# Fitting a helical minibinder to a MarR-type protein

The site posed a problem of mixed chemistry: its helices displayed leucines, methionines and tryptophans alongside amides, hydroxyls and carboxylates. Any partner lying across them would displace water from both kinds of surface. The target was an HTH marR-type domain-containing protein from Cellvibrionales, and the binder was a 64-residue design that met it with two helices.

Target sequence: MNKPVAEESGSAQSLMGIPTAVDLLPYLMNRLTSKINRMWLLELRPHGLTIPRWQVLSILKVMDGCRIGELAEMAGSEQAVLSRVVDQMQRDGLIERRPAAEDSRATEVWITPSGDSLYQQLLPQAARHVDRLVRAFDDGEASQMAQSLEKMLDDIAGQ

Starting binder: MEKEKRLKKLRKLFKKLSKKFKKRFKKDKKNGKNPKYPIFLKQLYRFFMQIFQLAYAYIASSDD

Predicted starting complex, target first:
Amino acid sequence: MNKPVAEESGSAQSLMGIPTAVDLLPYLMNRLTSKINRMWLLELRPHGLTIPRWQVLSILKVMDGCRIGELAEMAGSEQAVLSRVVDQMQRDGLIERRPAAEDSRATEVWITPSGDSLYQQLLPQAARHVDRLVRAFDDGEASQMAQSLEKMLDDIAGQ
Amino acid sequence: MEKEKRLKKLRKLFKKLSKKFKKRFKKDKKNGKNPKYPIFLKQLYRFFMQIFQLAYAYIASSDD
Repeated sequence: MNKPVAEESGSAQSLMGIPTAVDLLPYLMNRLTSKINRMWLLELRPHGLTIPRWQVLSILKVMDGCRIGELAEMAGSEQAVLSRVVDQMQRDGLIERRPAAEDSRATEVWITPSGDSLYQQLLPQAARHVDRLVRAFDDGEASQMAQSLEKMLDDIAGQ
Repeated sequence: MEKEKRLKKLRKLFKKLSKKFKKRFKKDKKNGKNPKYPIFLKQLYRFFMQIFQLAYAYIASSDD
């Protein structure tokens, strides 16, 4: 069975004519995320990492320690699933748990020096991954996409 | 110096965006009558969070 011809048609200009985003946005975002993750996983696997583990490292590099619930929320994951990932990463020495200063019953997750070192080791691969993603766009396409995403973000986040 | 300045800016933006989505997600749950938006909002949040994670790594990997 042949692939759809939409790849050649430059279907970036396609218009649904439908006022809802019910099928278009969730479908496109899911498909794009899946493809990005498949490509990125190929770079992660030699280092013993999965997409969820990379997400945990990335969030902790940005946020400095956070609670498991917050981590799960920022990763867009179910807390039970993320808790297992955190358990695995703690066993591997990539992160550690600490009691929260303001509530010792609450647990914070922190990146360790080993986790940070692994994250830093992966930065060249991350740069190449980003370059592969953006080089398919010409300047006009990249600008249009950025503007459209920003507009959508402002509308949804501002309401 | 330029690199670190850009990373601080992105870190602040990431935190600000995360708080806005969290606040909006709580508002949508409170309404309870809008089941399509929580799913769509979660997918959108994941997409933007992954993009910000990659942008942070990209800048961190640069020489300048």

All structures and binding effects here came from computation, not measurement. Each step applied swaps to the best design so far, called the parent, and was judged against it. Swapped residues always belonged to the binder.

## 1. R24K and Q50T

R24K with Q50T left the design a stronger predicted binder and gave a new parent. On helix 1, K24 lost the arginine's hydrogen bond to the backbone of target I156. On helix 2, the shorter T50 grazed target I36 instead of Q55, staying near T33 and N37. Binder Y45 gained a hydrogen bond to the target M74 backbone, and binder R46 one to target N30, so the benefit may have been indirect.

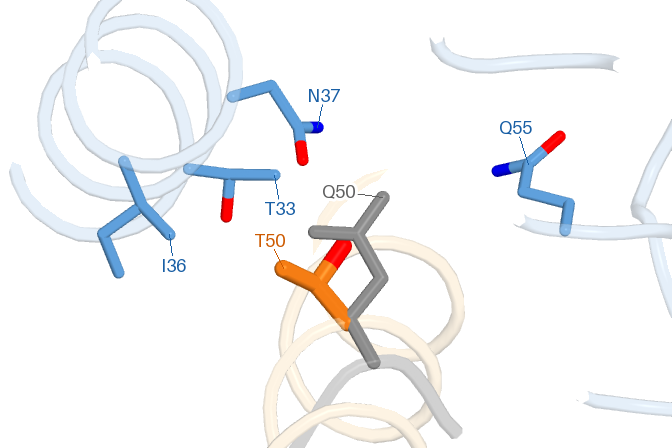
Q50T near target T33, I36, N37 and Q55, with the old side chain gray, the new one orange and target residues blue. Dashes in these pictures mark polar contacts in a single prediction; the text follows the consensus of the predictions, so the two can differ.

## 2. R11T and R46Y

The computed effect of R11T with R46Y was neutral, and the parent stayed. T11, on helix 1, still touched target V62 but lost the hydrogen bond to its backbone. Y46, on helix 2, exchanged a bond to target N30 for bonds to N37 and Q55. These polar gains and losses may have cancelled.

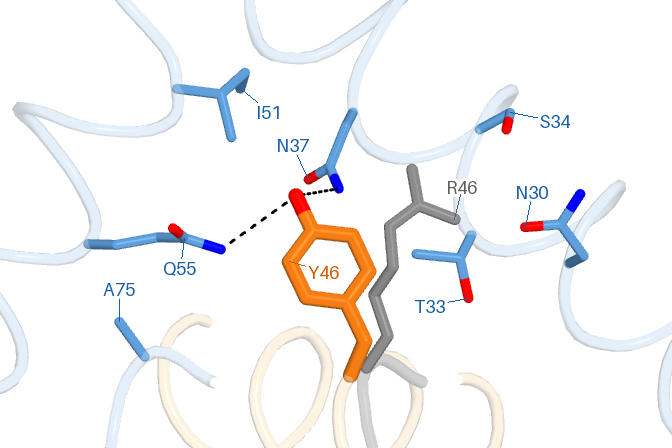
R46Y among target N30, T33, N37 and Q55.

## 3. K15M and F47T

Under K15M with F47T, the modelled interaction was strongly disfavoured, and both swaps were dropped. In the parent, K15 rested on target M63, while F47 sat against target M29, L32 and L149. The variant could not be placed reliably, leaving no new contacts to interpret. A small, polar threonine plausibly suited that greasy patch poorly, though K15M could have contributed.

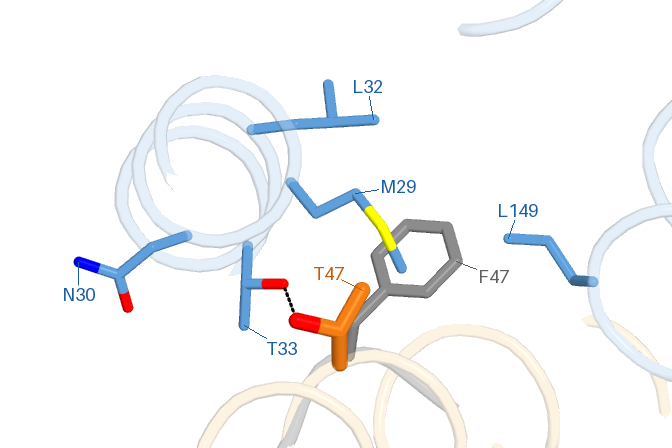
F47T beside target M29, L32 and L149.

## 4. S18W and Q53L

S18W with Q53L pushed predicted binding sharply upward, and both were carried forward. On helix 1, serine had only skimmed target M74, whereas the broad indole of W18 lay against E73 and M74. On helix 2, L53 kept the glutamine's contacts with target Q55 and S58 and added I59. Binder M49 and F52 also engaged target M74 and V62, respectively. Both swaps probably buried more nonpolar surface, but their shares could not be separated.

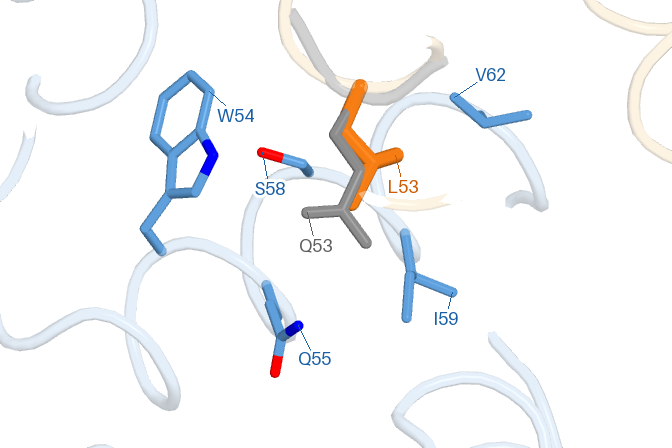
Q53L alongside target Q55, S58 and I59.

## 5. K36Y, Y45F and Y56F

In silico, the affinity of the K36Y, Y45F and Y56F variant was on par with the parent, which was retained. Position 36 made no lasting contact either way. F45 stayed against target M74 without the tyrosine's backbone hydrogen bond, and F56 touched target K61 as well as V62. Neither hydroxyl seemed essential, although new bonds from binder R11 to the target backbone may have masked a cost.

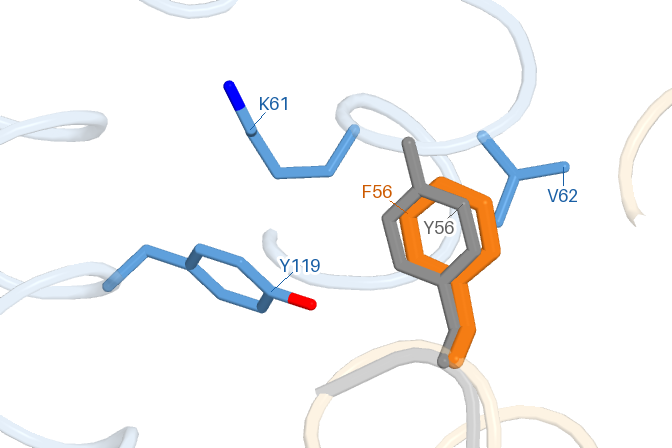
Y56F near target K61, V62 and Y119.

## 6. F47L, F48M and F52L

With F47L, F48M and F52L, predicted affinity stayed level, so the parent stood. L47 retained target M29 and L32 but lost L149, M48 kept only target L153, and L52 let go of target V62. This stretch of helix 2 apparently tolerated smaller side chains that remained hydrophobic.

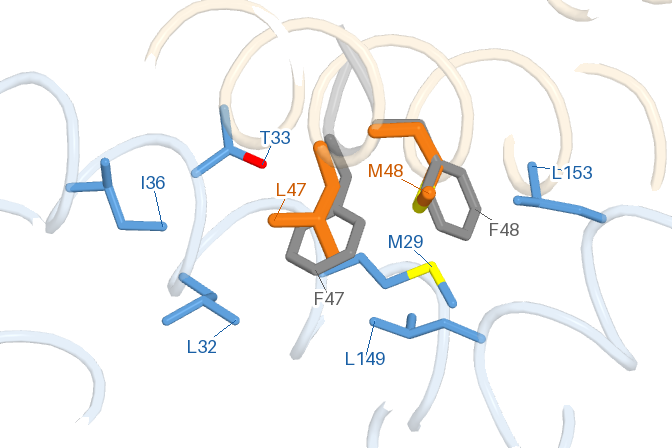
F47L and F48M with target M29, L32, L149 and L153.

## 7. F14M and Y45W

F14M with Y45W left an equally good predicted binder and was not adopted. F14, on helix 1, had spanned target V62, M63 and M74, while methionine reached only V62. W45 preserved both the contact with target M74 and the bond to its backbone, consistent with an indole NH replacing the hydroxyl as donor. New polar contacts elsewhere on helix 1 may have offset the lost packing.

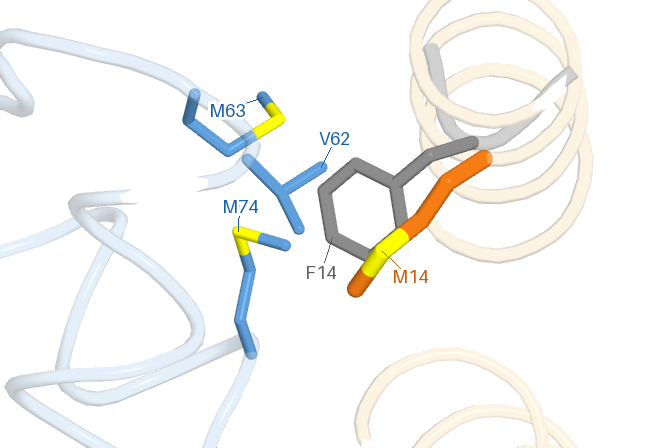
F14M beside target V62, M63 and M74.

## 8. R11N and F48M

The effect of R11N with F48M on computed binding was a reduction, and the parent was kept. N11 hydrogen-bonded to the backbone of target V62 instead of leaning on that residue. M48 held target L149 but lost L153. The same methionine had retained L153 in the neutral step 6, so either that loss or the shortened side chain at position 11 could have mattered.

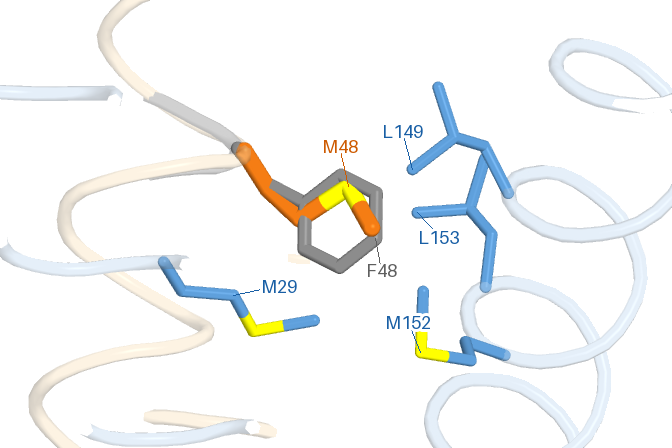
F48M among target M29, L149, M152 and L153.

## 9. D28A, F48I and Y56F

Under D28A, F48I and Y56F, the modelled interaction was favoured, and this variant became the parent. Position 28, on helix 1, had no stable target contact before or after. The branched I48 kept target L153 and released L149, while F56 remained on target V62. Binder R11 gained hydrogen bonds to the backbone of target K61 and V62. Those bonds and Y56F had also appeared in the neutral step 5, so the contacts did not fully explain the gain.

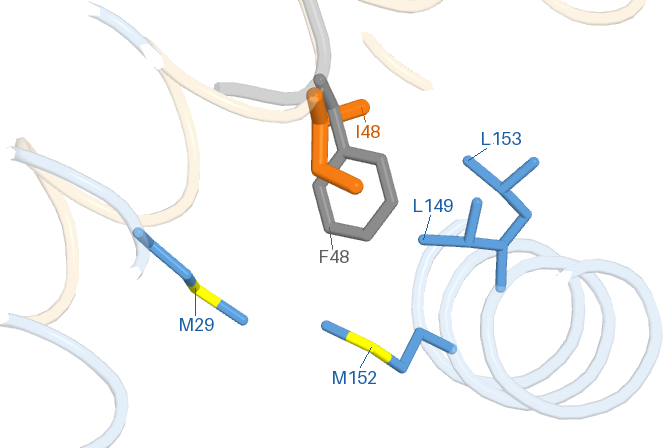
F48I near target L149, M152 and L153.

## 10. L17R and L44V

L17R with L44V pushed predicted binding steeply downward, and the pair was discarded. On helix 1, R17 gave up the leucine's contact with target L153 for salt bridges to E150 and D154. On helix 2, V44 kept target M29 and added M152. Salt bridges must compete with water and may have been poor payment for hydrophobic packing. Valine's low helix propensity was another possible cost.

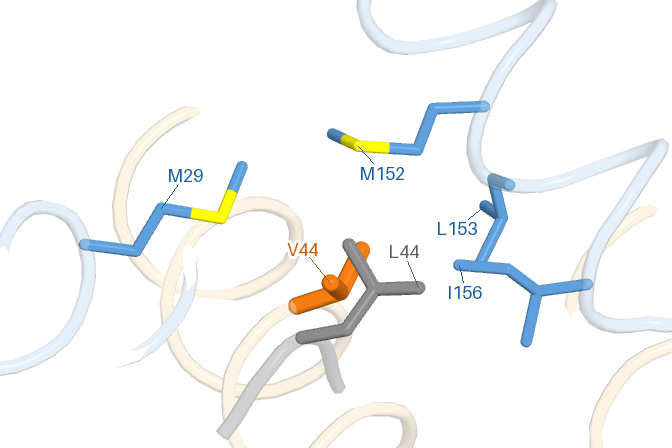
L44V beside target M29, M152, L153 and I156.

## 11. Y45F and L54F

In silico, Y45F with L54F matched the parent's affinity without displacing it. F45 again lost the hydrogen bond to target M74. On helix 2, L54 had touched target W40 and H129, and the larger F54 added I36, A126 and V130. There appeared to be room for a ring, but broader contact brought this pair no net advantage.

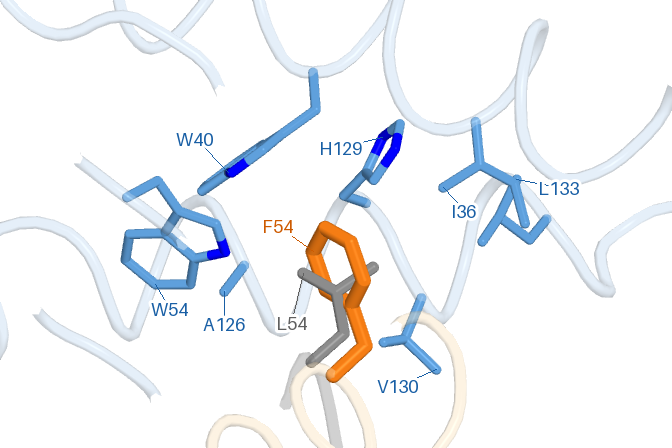
L54F among target I36, W40, A126, H129 and V130.

## 12. R11I and F56I

For R11I with F56I, predicted affinity fell, and neither swap was kept. I11 still touched target V62, but its side chain could not donate hydrogen bonds to the K61 and V62 backbone. I56 only brushed target V62 and Y119. Binder F14 also lost target V62 and M63, suggesting a general loosening around that patch.

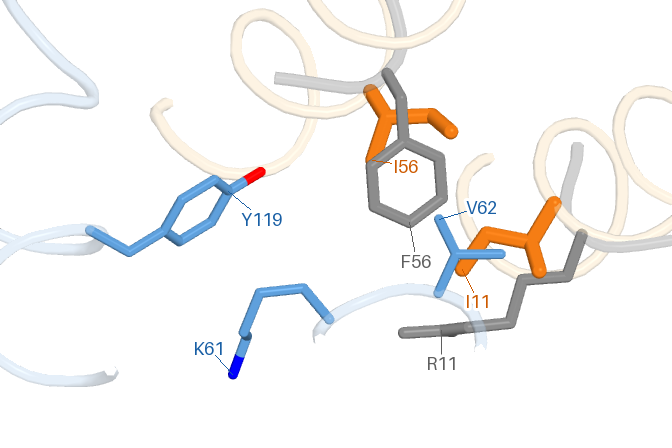
R11I and F56I near target K61, V62 and Y119.

## 13. K16P and L17I

K16P with L17I left a much weaker predicted binder, so the parent remained. Position 16 made no persistent target contact, but proline lacks a backbone NH and probably disturbed helix 1. I17 lost target L153 and merely grazed E150, and binder W18 lost its hydrogen bond to target E70. Helix distortion could not be separated from the changed shape at position 17.

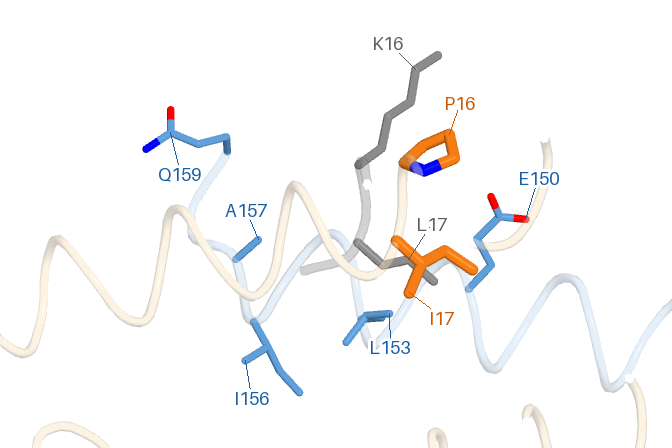
K16P and L17I with target E150, L153 and I156.

## 14. R11K, Y45F and L54Q

The computed effect of R11K, Y45F and L54Q was a large reduction in binding, and the set was rejected. K11 and F45 stayed on target V62 and M74, respectively, without their predecessors' backbone bonds. Q54 made only glancing contact around target W40 and H129, and binder A57 lost target W54. Since Y45F had been tolerated earlier, a polar amide in the largely nonpolar pocket was a likelier cause, perhaps compounded by R11K.

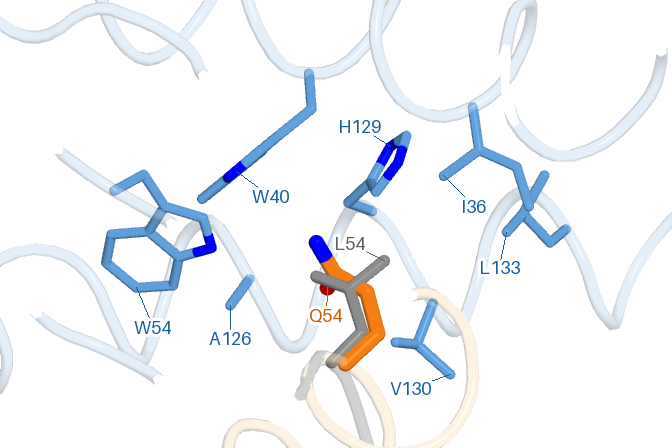
L54Q among target W40, W54, A126, H129 and V130.

## 15. K20D and F47D

Under K20D with F47D, the modelled interaction was heavily disfavoured, and the parent was unchanged. D20, on helix 1, lost a faint contact with target A157. D47 abandoned target M29, L32 and L149 and hydrogen-bonded to T33, while binder F40 and L44 lost target P26 and M29, respectively. Burying a carboxylate is costly, and together with steps 3 and 6 this suggested that position 47 needed a hydrophobe.

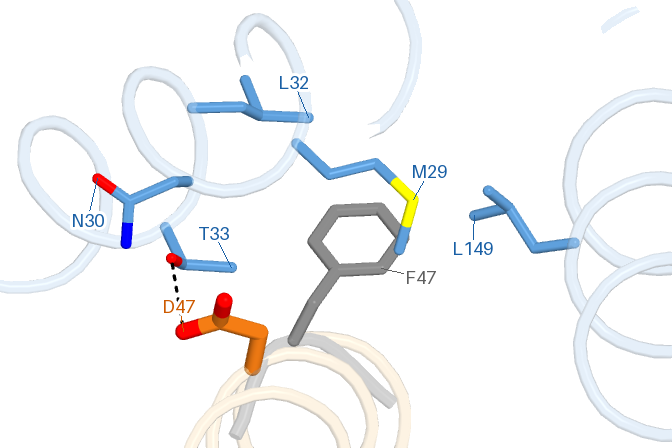
F47D beside target M29, L32, T33 and L149.

## 16. F21R, L53W and A57Y

F21R, L53W and A57Y together pushed predicted binding far downward and were set aside. In the parent, F21 had no steady target partner, L53 met target S58 and I59, and A57 met target W54. No dependable binding arrangement emerged for the variant. Two bulky rings may have overcrowded the face of helix 2, but there were no contacts to confirm it.

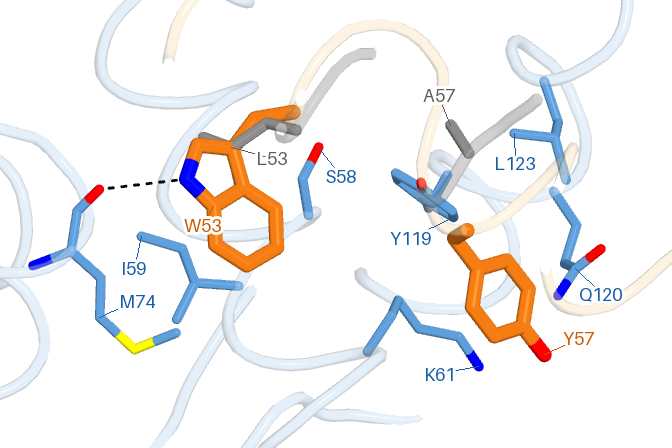
L53W and A57Y near target S58, I59, Y119 and L123.

## The resulting design and what the predictions favoured

The best design came from step 9 and carried S18W, R24K, D28A, F48I, Q50T, Q53L and Y56F. It was predicted to bind far better than the start, with a confidently modelled interface.

Final binder: MEKEKRLKKLRKLFKKLWKKFKKKFKKAKKNGKNPKYPIFLKQLYRFIMTIFLLAFAYIASSDD

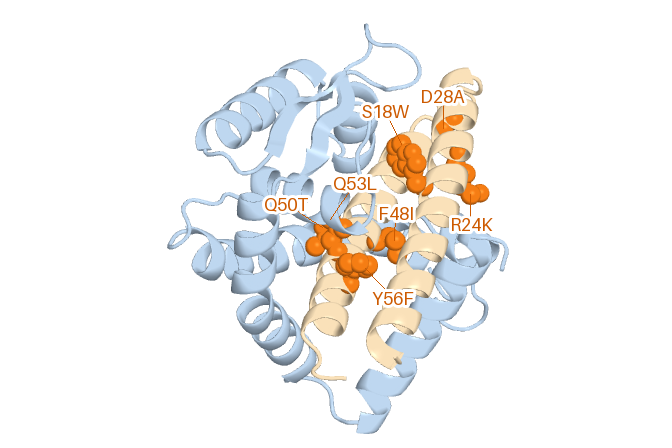
The final complex, with the target pale blue, the binder pale orange and side chains changed from the start as orange spheres.

Because swaps always came in groups, preferences at single positions remained inferences. On helix 2, the predictions favoured a hydrophobic face: phenylalanine or leucine at 47 against target M29 and L32, a nonpolar residue at 48 reaching target L153, leucine at 53 against target I59, and leucine or phenylalanine at 54 beside target W40 and H129. Aromatic rings suited 45 and 56, on target M74 and V62, with no evident need for a hydroxyl. Positions 50 and 57 were small in the best design.

On helix 1, they favoured leucine at 17 against target L153, tryptophan at 18 across target E70, E73 and M74, and arginine at 11 for the backbone of target K61 and V62, although threonine had been tolerated there. They argued against variants with polar or charged residues at 17, 47 or 54, proline within helix 1, or large rings at both 53 and 57. Overall, well-fitted nonpolar side chains appeared to count for more than added hydrogen bonds or salt bridges.